# Nanobody changes against a sigma factor domain protein

The target is an RNA polymerase sigma factor 70 region 4 type 2 domain-containing protein from Planctomycetota.

Target sequence: MNFEAKEGFAGTDAAEQKYKTLKMAIVSLTPFDRNVLQLRWADNLSRHETASVLSRDPASVLAAENRLRSWMRERIKVAELALI

Starting nanobody, numbered sequentially along the chain: QVQLQESGGGLVQAGGSLRLSCAASRSISFLISMNWYRQPPGMQRELVATIFPDGETAYADSVKGRFTISRDRARNTVYLQMNSLKPEDTGVYYCNAERMYVVSLGREDYWGQGTQVTVSS

All structures and effects on binding here are computed predictions, not measurements.

## CDR3 and the target's helices

Step 1 tries I28F+E98F+V102Q. Binder Ile28 grazes the target's C-terminal tail, Glu98 forms a salt bridge with target Lys6, and Val102 rests against target Ile26, Leu37 and Gln38. Once these changes are in the sequence, predicted affinity is far lower. No reliable complex emerges. One plausible cause is that a long, polar glutamine suits the largely hydrophobic valine site poorly.

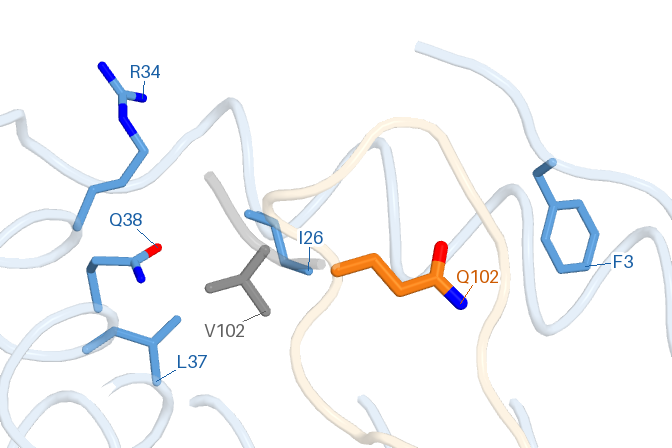
V102Q near target Ile26, Leu37 and Gln38, with the old side chain gray, the new one orange and target residues blue. Each close-up shows one of several predicted models, with close polar atoms joined by dashes; some don't hold up in repeat predictions, and the text doesn't count them.

Step 2 tries Y101H+V103P+R107K, also on the starting design. Binder Tyr101 brushes target Gln38, Val103 meets target Asn35 and Gln38, and Arg107 pairs with target Glu16 while lying against Tyr19. The prediction: a better binder, which becomes the current lead. His101 and Lys107 keep their predecessors' contacts, while Pro103 retains only target Gln38. Binder Val102 and Leu105 now reach target Arg34, so the loop may be better seated.

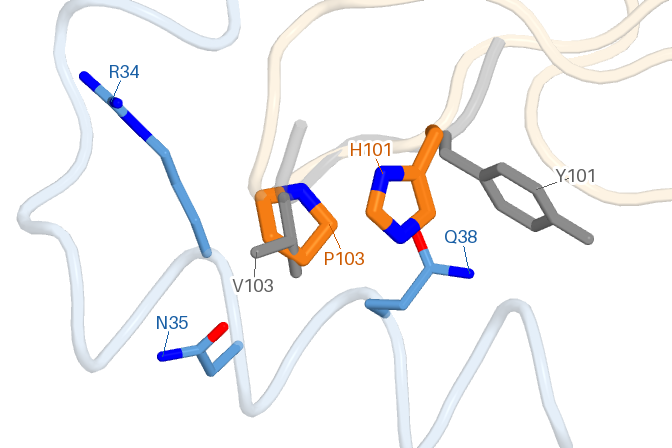
V103P and Y101H beside target Arg34, Asn35 and Gln38.

Step 3 tries Y59M+M100Q+H101T. Binder Met100 lies among target Tyr19, Leu22, Lys23 and Ile26, while Tyr59 and His101 only skim target Phe9 and Gln38, respectively. Relative to the current lead, the set is expected to be highly detrimental to binding. The variant cannot be placed with confidence, perhaps because an amide replaces methionine on a greasy helix face.

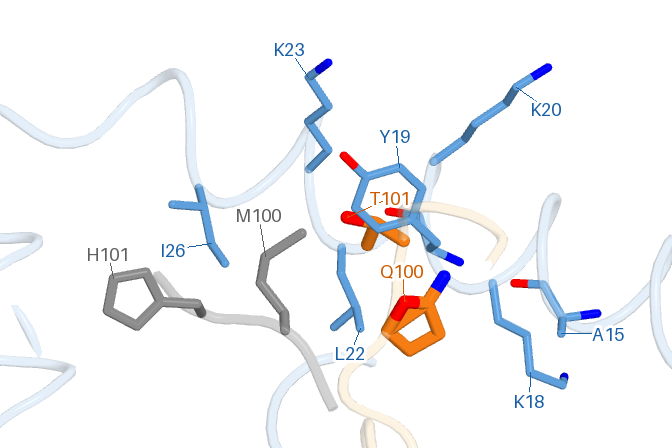
M100Q and H101T, overlaid on the earlier pose, near target Tyr19, Leu22, Lys23 and Ile26.

## CDR1, CDR2 and the target's tail

Step 4 tries R26D+F30V+F52N. Binder Arg26 hydrogen-bonds to the backbone of target Ala42, Phe30 contacts target Leu37, Trp41, Ala42 and Leu81, and Phe52 covers target Gly11, Ala14, Ala15 and Lys18. Modelled binding after these changes is much weaker. Asp26 finds a hydrogen bond to target Asn44, but Val30 keeps only target Leu81 and Asn52 hardly reaches the helix. Losing both aromatic rings probably leaves too much nonpolar surface uncovered.

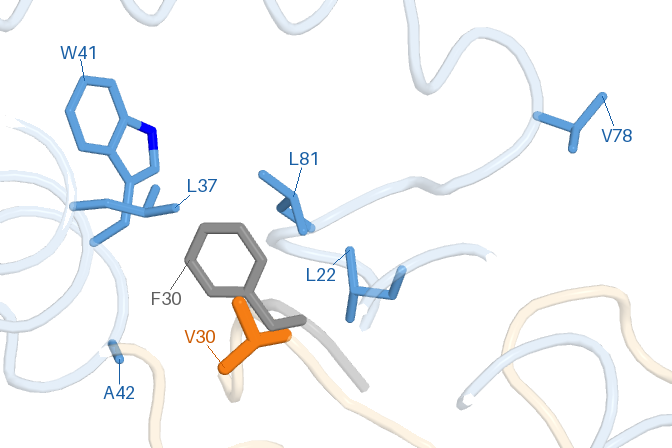
F30V among target Leu37, Trp41, Ala42 and Leu81.

Step 5 tries L31I+D54L+E56I. Binder Leu31 shares a backbone hydrogen bond with target Leu81 and leans on Leu83. Binder Asp54 pairs with target Lys18, and Glu56 has no lasting partner. Under these changes, the interface is predicted to become far weaker. No dependable binding arrangement appears. Removing both acids near target Lys18 may contribute, as may isoleucine's branching close to the backbone.

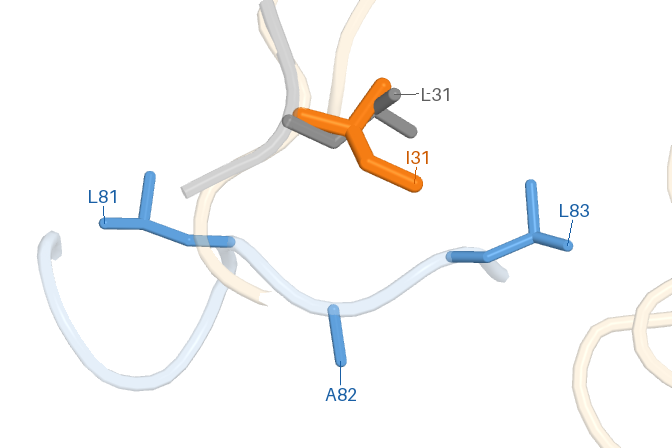
L31I, overlaid on the earlier pose, beside target Leu81, Ala82 and Leu83.

## Around target Gln38, Tyr19 and Ala14

Step 6 tries R26S+I28G+V102T. Binder Arg26 bonds to target Ala42, Ile28 grazes the tail, and Val102 sits against target Ile26, Arg34 and Leu37. Against the target, this variant is predicted to perform worse than the current lead. Ser26 loses contact and Gly28 touches only lightly, while Thr102 adds hydrogen bonds to target Gln38 and the Arg34 backbone. These may not repay the cost of burying a hydroxyl and loosening CDR1.

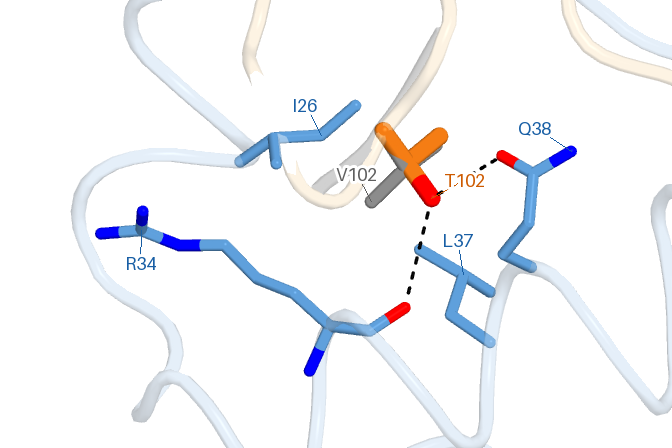
V102T among target Ile26, Arg34, Leu37 and Gln38.

Step 7 tries D54E+G106N+K107Y. Binder Asp54 and Lys107 form salt bridges with target Lys18 and Glu16, respectively, and Gly106 skims target Tyr19. With the changes in place, computed affinity is lower. Glu54 keeps its bridge, Asn106 stays peripheral, and Tyr107 trades target Glu16 for Asn2 and Phe3. Losses elsewhere, including binder Val102's contact with target Leu37, suggest a less favorable fit.

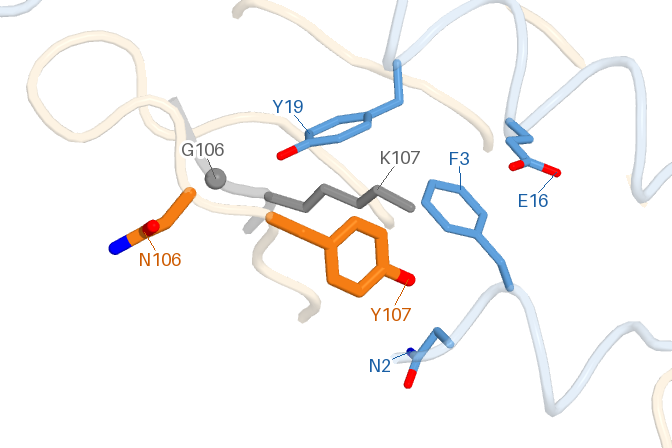
K107Y and G106N near target Asn2, Phe3, Glu16 and Tyr19.

Step 8 tries I28F+S29T+F52L. Binder Ile28 brushes the tail, Ser29 hydrogen-bonds to the backbone of target Trp41, and Phe52 covers the helix around target Ala14. The prediction: about the same binding, so the current lead stays. Phe28 reaches target Ile84, Thr29 preserves the hydrogen bond, and Leu52 holds only target Ala14. New packing may offset what the smaller leucine gives up.

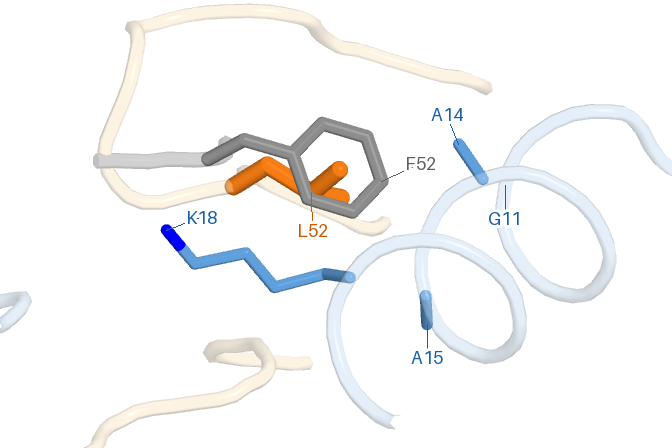
F52L facing target Gly11, Ala14, Ala15 and Lys18.

Step 9 tries A58W+P103V+D109E. Binder Ala58 touches target Phe9, Pro103 touches target Gln38, and Asp109 has no stable contact. Relative to the current lead, the set is predicted to benefit binding, and it is carried forward. The restored Val103 regains target Asn35, while neither Trp58 nor Glu109 steadily engages the target. The gain may be partly indirect, since binder Arg26 now bonds to target Asn44 and binder Glu56 pairs with target Lys18.

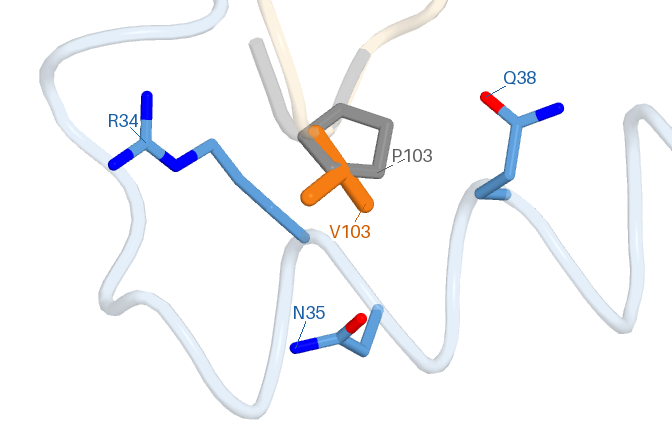
P103V beside target Arg34, Asn35 and Gln38.

## The patches at target Lys18 and Trp41

Step 10 tries I32Y+F52Y+P53Y. Binder Ile32 contacts target Ala15 and Tyr19, Phe52 contacts target Ala14, Ala15 and Lys18, and Pro53 has no regular partner. Binding afterward is predicted to be much weaker. All three tyrosines find contacts, but binder Phe30 loses target Trp41 and Ala42. The added bulk may push CDR1 out of position.

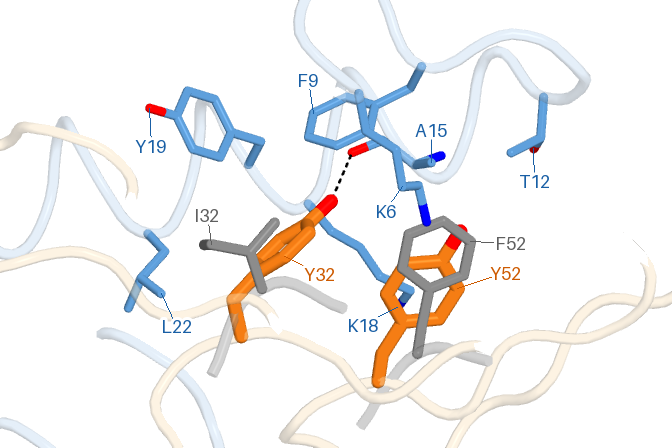
I32Y and F52Y near target Phe9, Ala15, Lys18 and Tyr19.

Step 11 tries F30K+E98D+L105I. Binder Phe30 sits against target Leu37, Trp41 and Ala42, and Glu98 is unengaged. Binder Leu105 lies on target Lys23 and Ile26, with a backbone hydrogen bond to target Tyr19. Under these changes, the modelled interface becomes far weaker. No convincing complex forms, and placing a charge in the phenylalanine's hydrophobic site is a likely contributor.

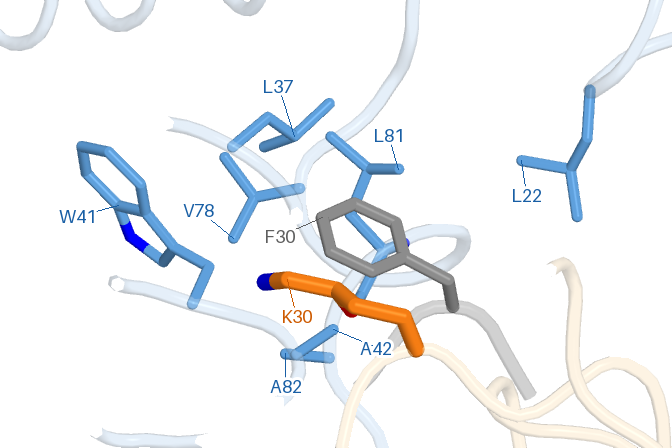
F30K among target Leu37, Trp41, Ala42 and Leu81.

Step 12 tries I51T+F52N+P53L. Of these binder positions, only Phe52 holds steady contacts, with target Ala14, Ala15 and Lys18. The variant is expected to perform far worse than the current lead. Thr51 makes no lasting contact, Asn52 merely brushes target Ala15, and Leu53 grazes target Ala82. Binder Glu56 also loses its salt bridge, suggesting that CDR2 loosens its grip on the helix.

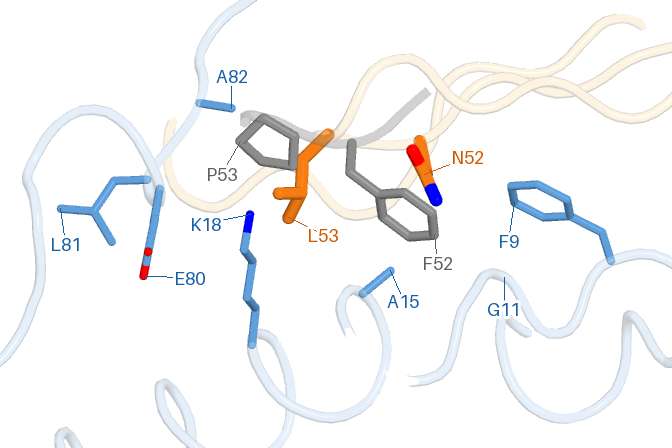
F52N and P53L near target Ala15, Lys18 and Ala82.

Step 13 tries F52M+E56L+R99Y. Binder Phe52 covers the same helix, Glu56 pairs with target Lys18, and Arg99 bonds to the backbone of target Ala42. Once the changes are made, predicted affinity is much lower. Met52 keeps the ring's partners, but Leu56 only skims target Ala14 and Tyr99 disengages. The lost polar interactions therefore seem the likelier cause.

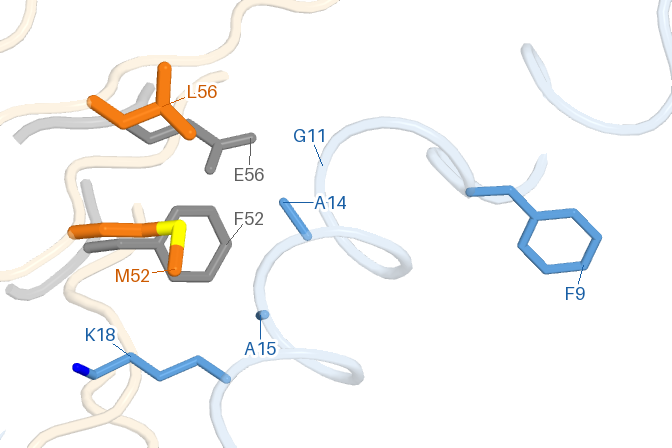
F52M and E56L facing target Ala14, Ala15 and Lys18.

Step 14 tries F30Y+L31I+F52L. Binder Phe30 and Phe52 occupy the patches at target Trp41 and Lys18, and Leu31 lightly touches the tail. The computed result: a far worse binder. Ile31 settles on target Leu83, but Tyr30 loses target Trp41 and Leu52 loses target Lys18. Since F52L is tolerated in step 8, suspicion falls on the CDR1 changes, although the background differs.

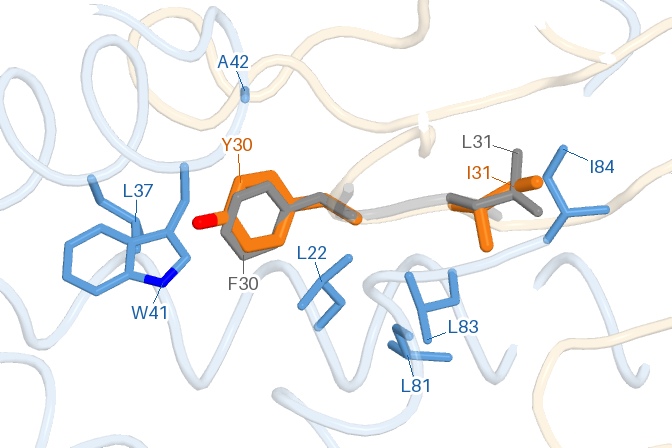
F30Y and L31I near target Leu37, Trp41, Ala42 and Leu83.

## Around target Phe9, Leu22 and Ile84

Step 15 tries W58F+M100L+G106S. Binder Met100 contacts target Tyr19, Leu22 and Lys23, while Trp58 and Gly106 have no steady partners. Relative to the current lead, the set is predicted to be detrimental. Phe58 gains packing around target Phe9 and Ser106 grazes target Tyr19, but Leu100 misses target Lys23. Methionine's longer, flexible chain may fit this helix better.

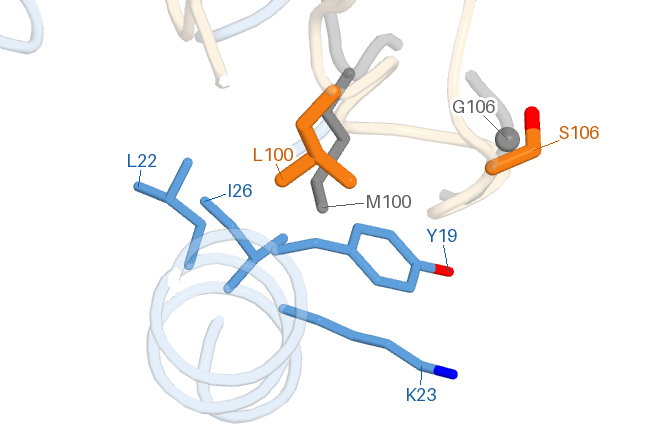
M100L and G106S beside target Tyr19, Leu22, Lys23 and Ile26.

Step 16 tries M34L+W58A+H101S. Binder Met34 touches target Ile84, His101 rests on target Gln38, and Trp58 is unengaged. Computed binding after these changes is far weaker. Ala58 recovers target Phe9, but Leu34 and Ser101 both lose contact. The shorter side chains may fail to reach, and position 34 may also support CDR1's shape.

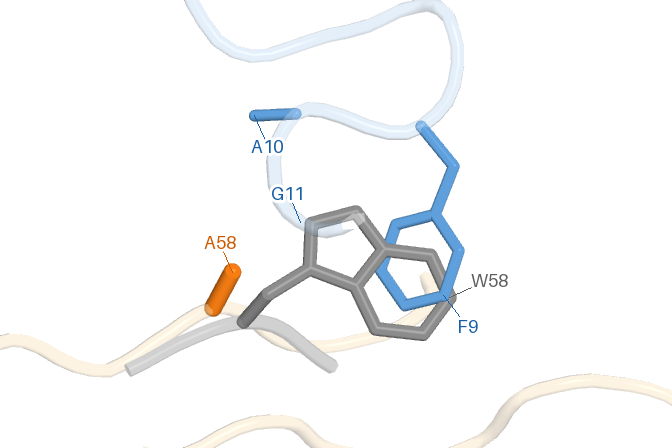
W58A near target Phe9, Ala10 and Gly11.

## The hydrophobic surface at target Ile26 and Leu37

Step 17 tries F30H+V103D+L105P. Binder Phe30 contacts target Leu37, Trp41 and Ala42, Val103 meets target Asn35 and Gln38, and Leu105 holds target Tyr19, Lys23 and Ile26. Under these changes, the interface is expected to become much weaker. The variant has no trustworthy placement. Likely reasons are that two hydrophobic contacts turn polar and that proline constrains the CDR3 backbone.

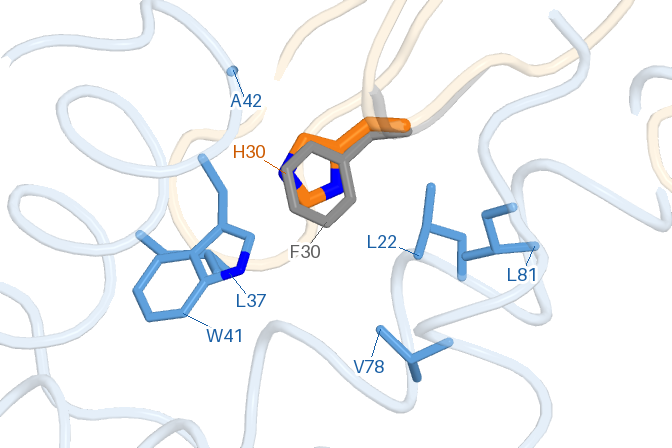
F30H, overlaid on the earlier pose, among target Leu37, Trp41 and Ala42.

Step 18 tries L31K+F52V+L105T. Binder Leu31 skims the tail, Phe52 covers target Ala14, Ala15 and Lys18, and Leu105 lies on target Lys23 and Ile26. The variant is predicted to perform far worse than the current lead. Its position on the target is uncertain, plausibly because all three loops lose hydrophobic surface together.

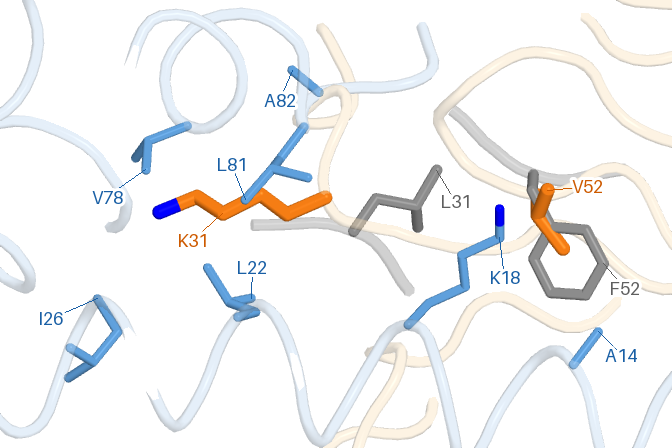
F52V and L31K, overlaid on the earlier pose, near target Ala14, Lys18, Leu81 and Ala82.

Step 19 tries F30L+P53R+E56S. Binder Phe30 meets target Leu37, Trp41 and Ala42, Pro53 is unengaged, and Glu56 pairs with target Lys18. With these changes in the sequence, modelled affinity is far lower. Leu30 keeps target Leu37, and both it and Arg53 reach the tail, while Ser56 only brushes target Lys18. Tail contacts apparently cannot replace the ring's packing and the salt bridge.

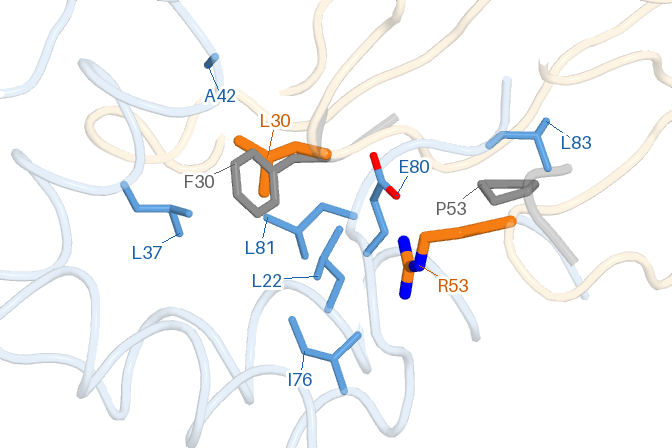
F30L and P53R near target Leu37, Ala42, Leu81 and Leu83.

## The whole interface

The best design comes from step 9. It carries A58W+Y101H+R107K+D109E and is predicted to bind far better than the start, with a confidently modelled interface.

Final sequence: QVQLQESGGGLVQAGGSLRLSCAASRSISFLISMNWYRQPPGMQRELVATIFPDGETWYADSVKGRFTISRDRARNTVYLQMNSLKPEDTGVYYCNAERMHVVSLGKEEYWGQGTQVTVSS

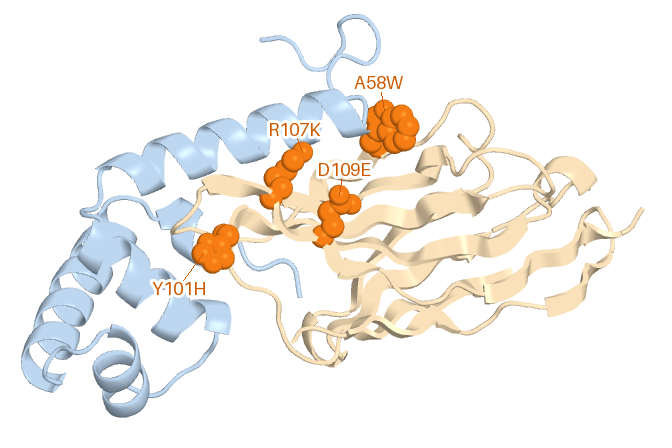
The final complex, with the target pale blue, the binder pale orange and side chains that differ from the start as orange spheres.

Because the changes come in groups, preferences at single positions are inferences. The predictions favor a hydrophobic center, with binder Phe30 against target Leu37, Trp41 and Ala42, and binder Phe52 over target Ala14, Ala15 and Lys18. Every set replacing Phe30 fares far worse, whereas position 52 accepts leucine in one setting. In CDR3, they favor nonpolar Met100, Val102 and Leu105 along the target's helices, with valine or proline at 103. Binder Met34, with framework Asn76 and Val78, holds target Ile84.

Around that center, the predictions favor acidic binder residues at 54 and 56 facing target Lys18. They also favor hydrogen-bond donors: binder Arg26 to target Asn44, and binder Ser29 and Arg99 to the target backbone at Trp41 and Ala42. A salt bridge to target Glu16 looks dispensable, since the best design lacks it. The predictions argue against polar or charged side chains at the hydrophobic positions, several bulky additions around binder Phe52, and new peripheral contacts gained at the expense of central packing.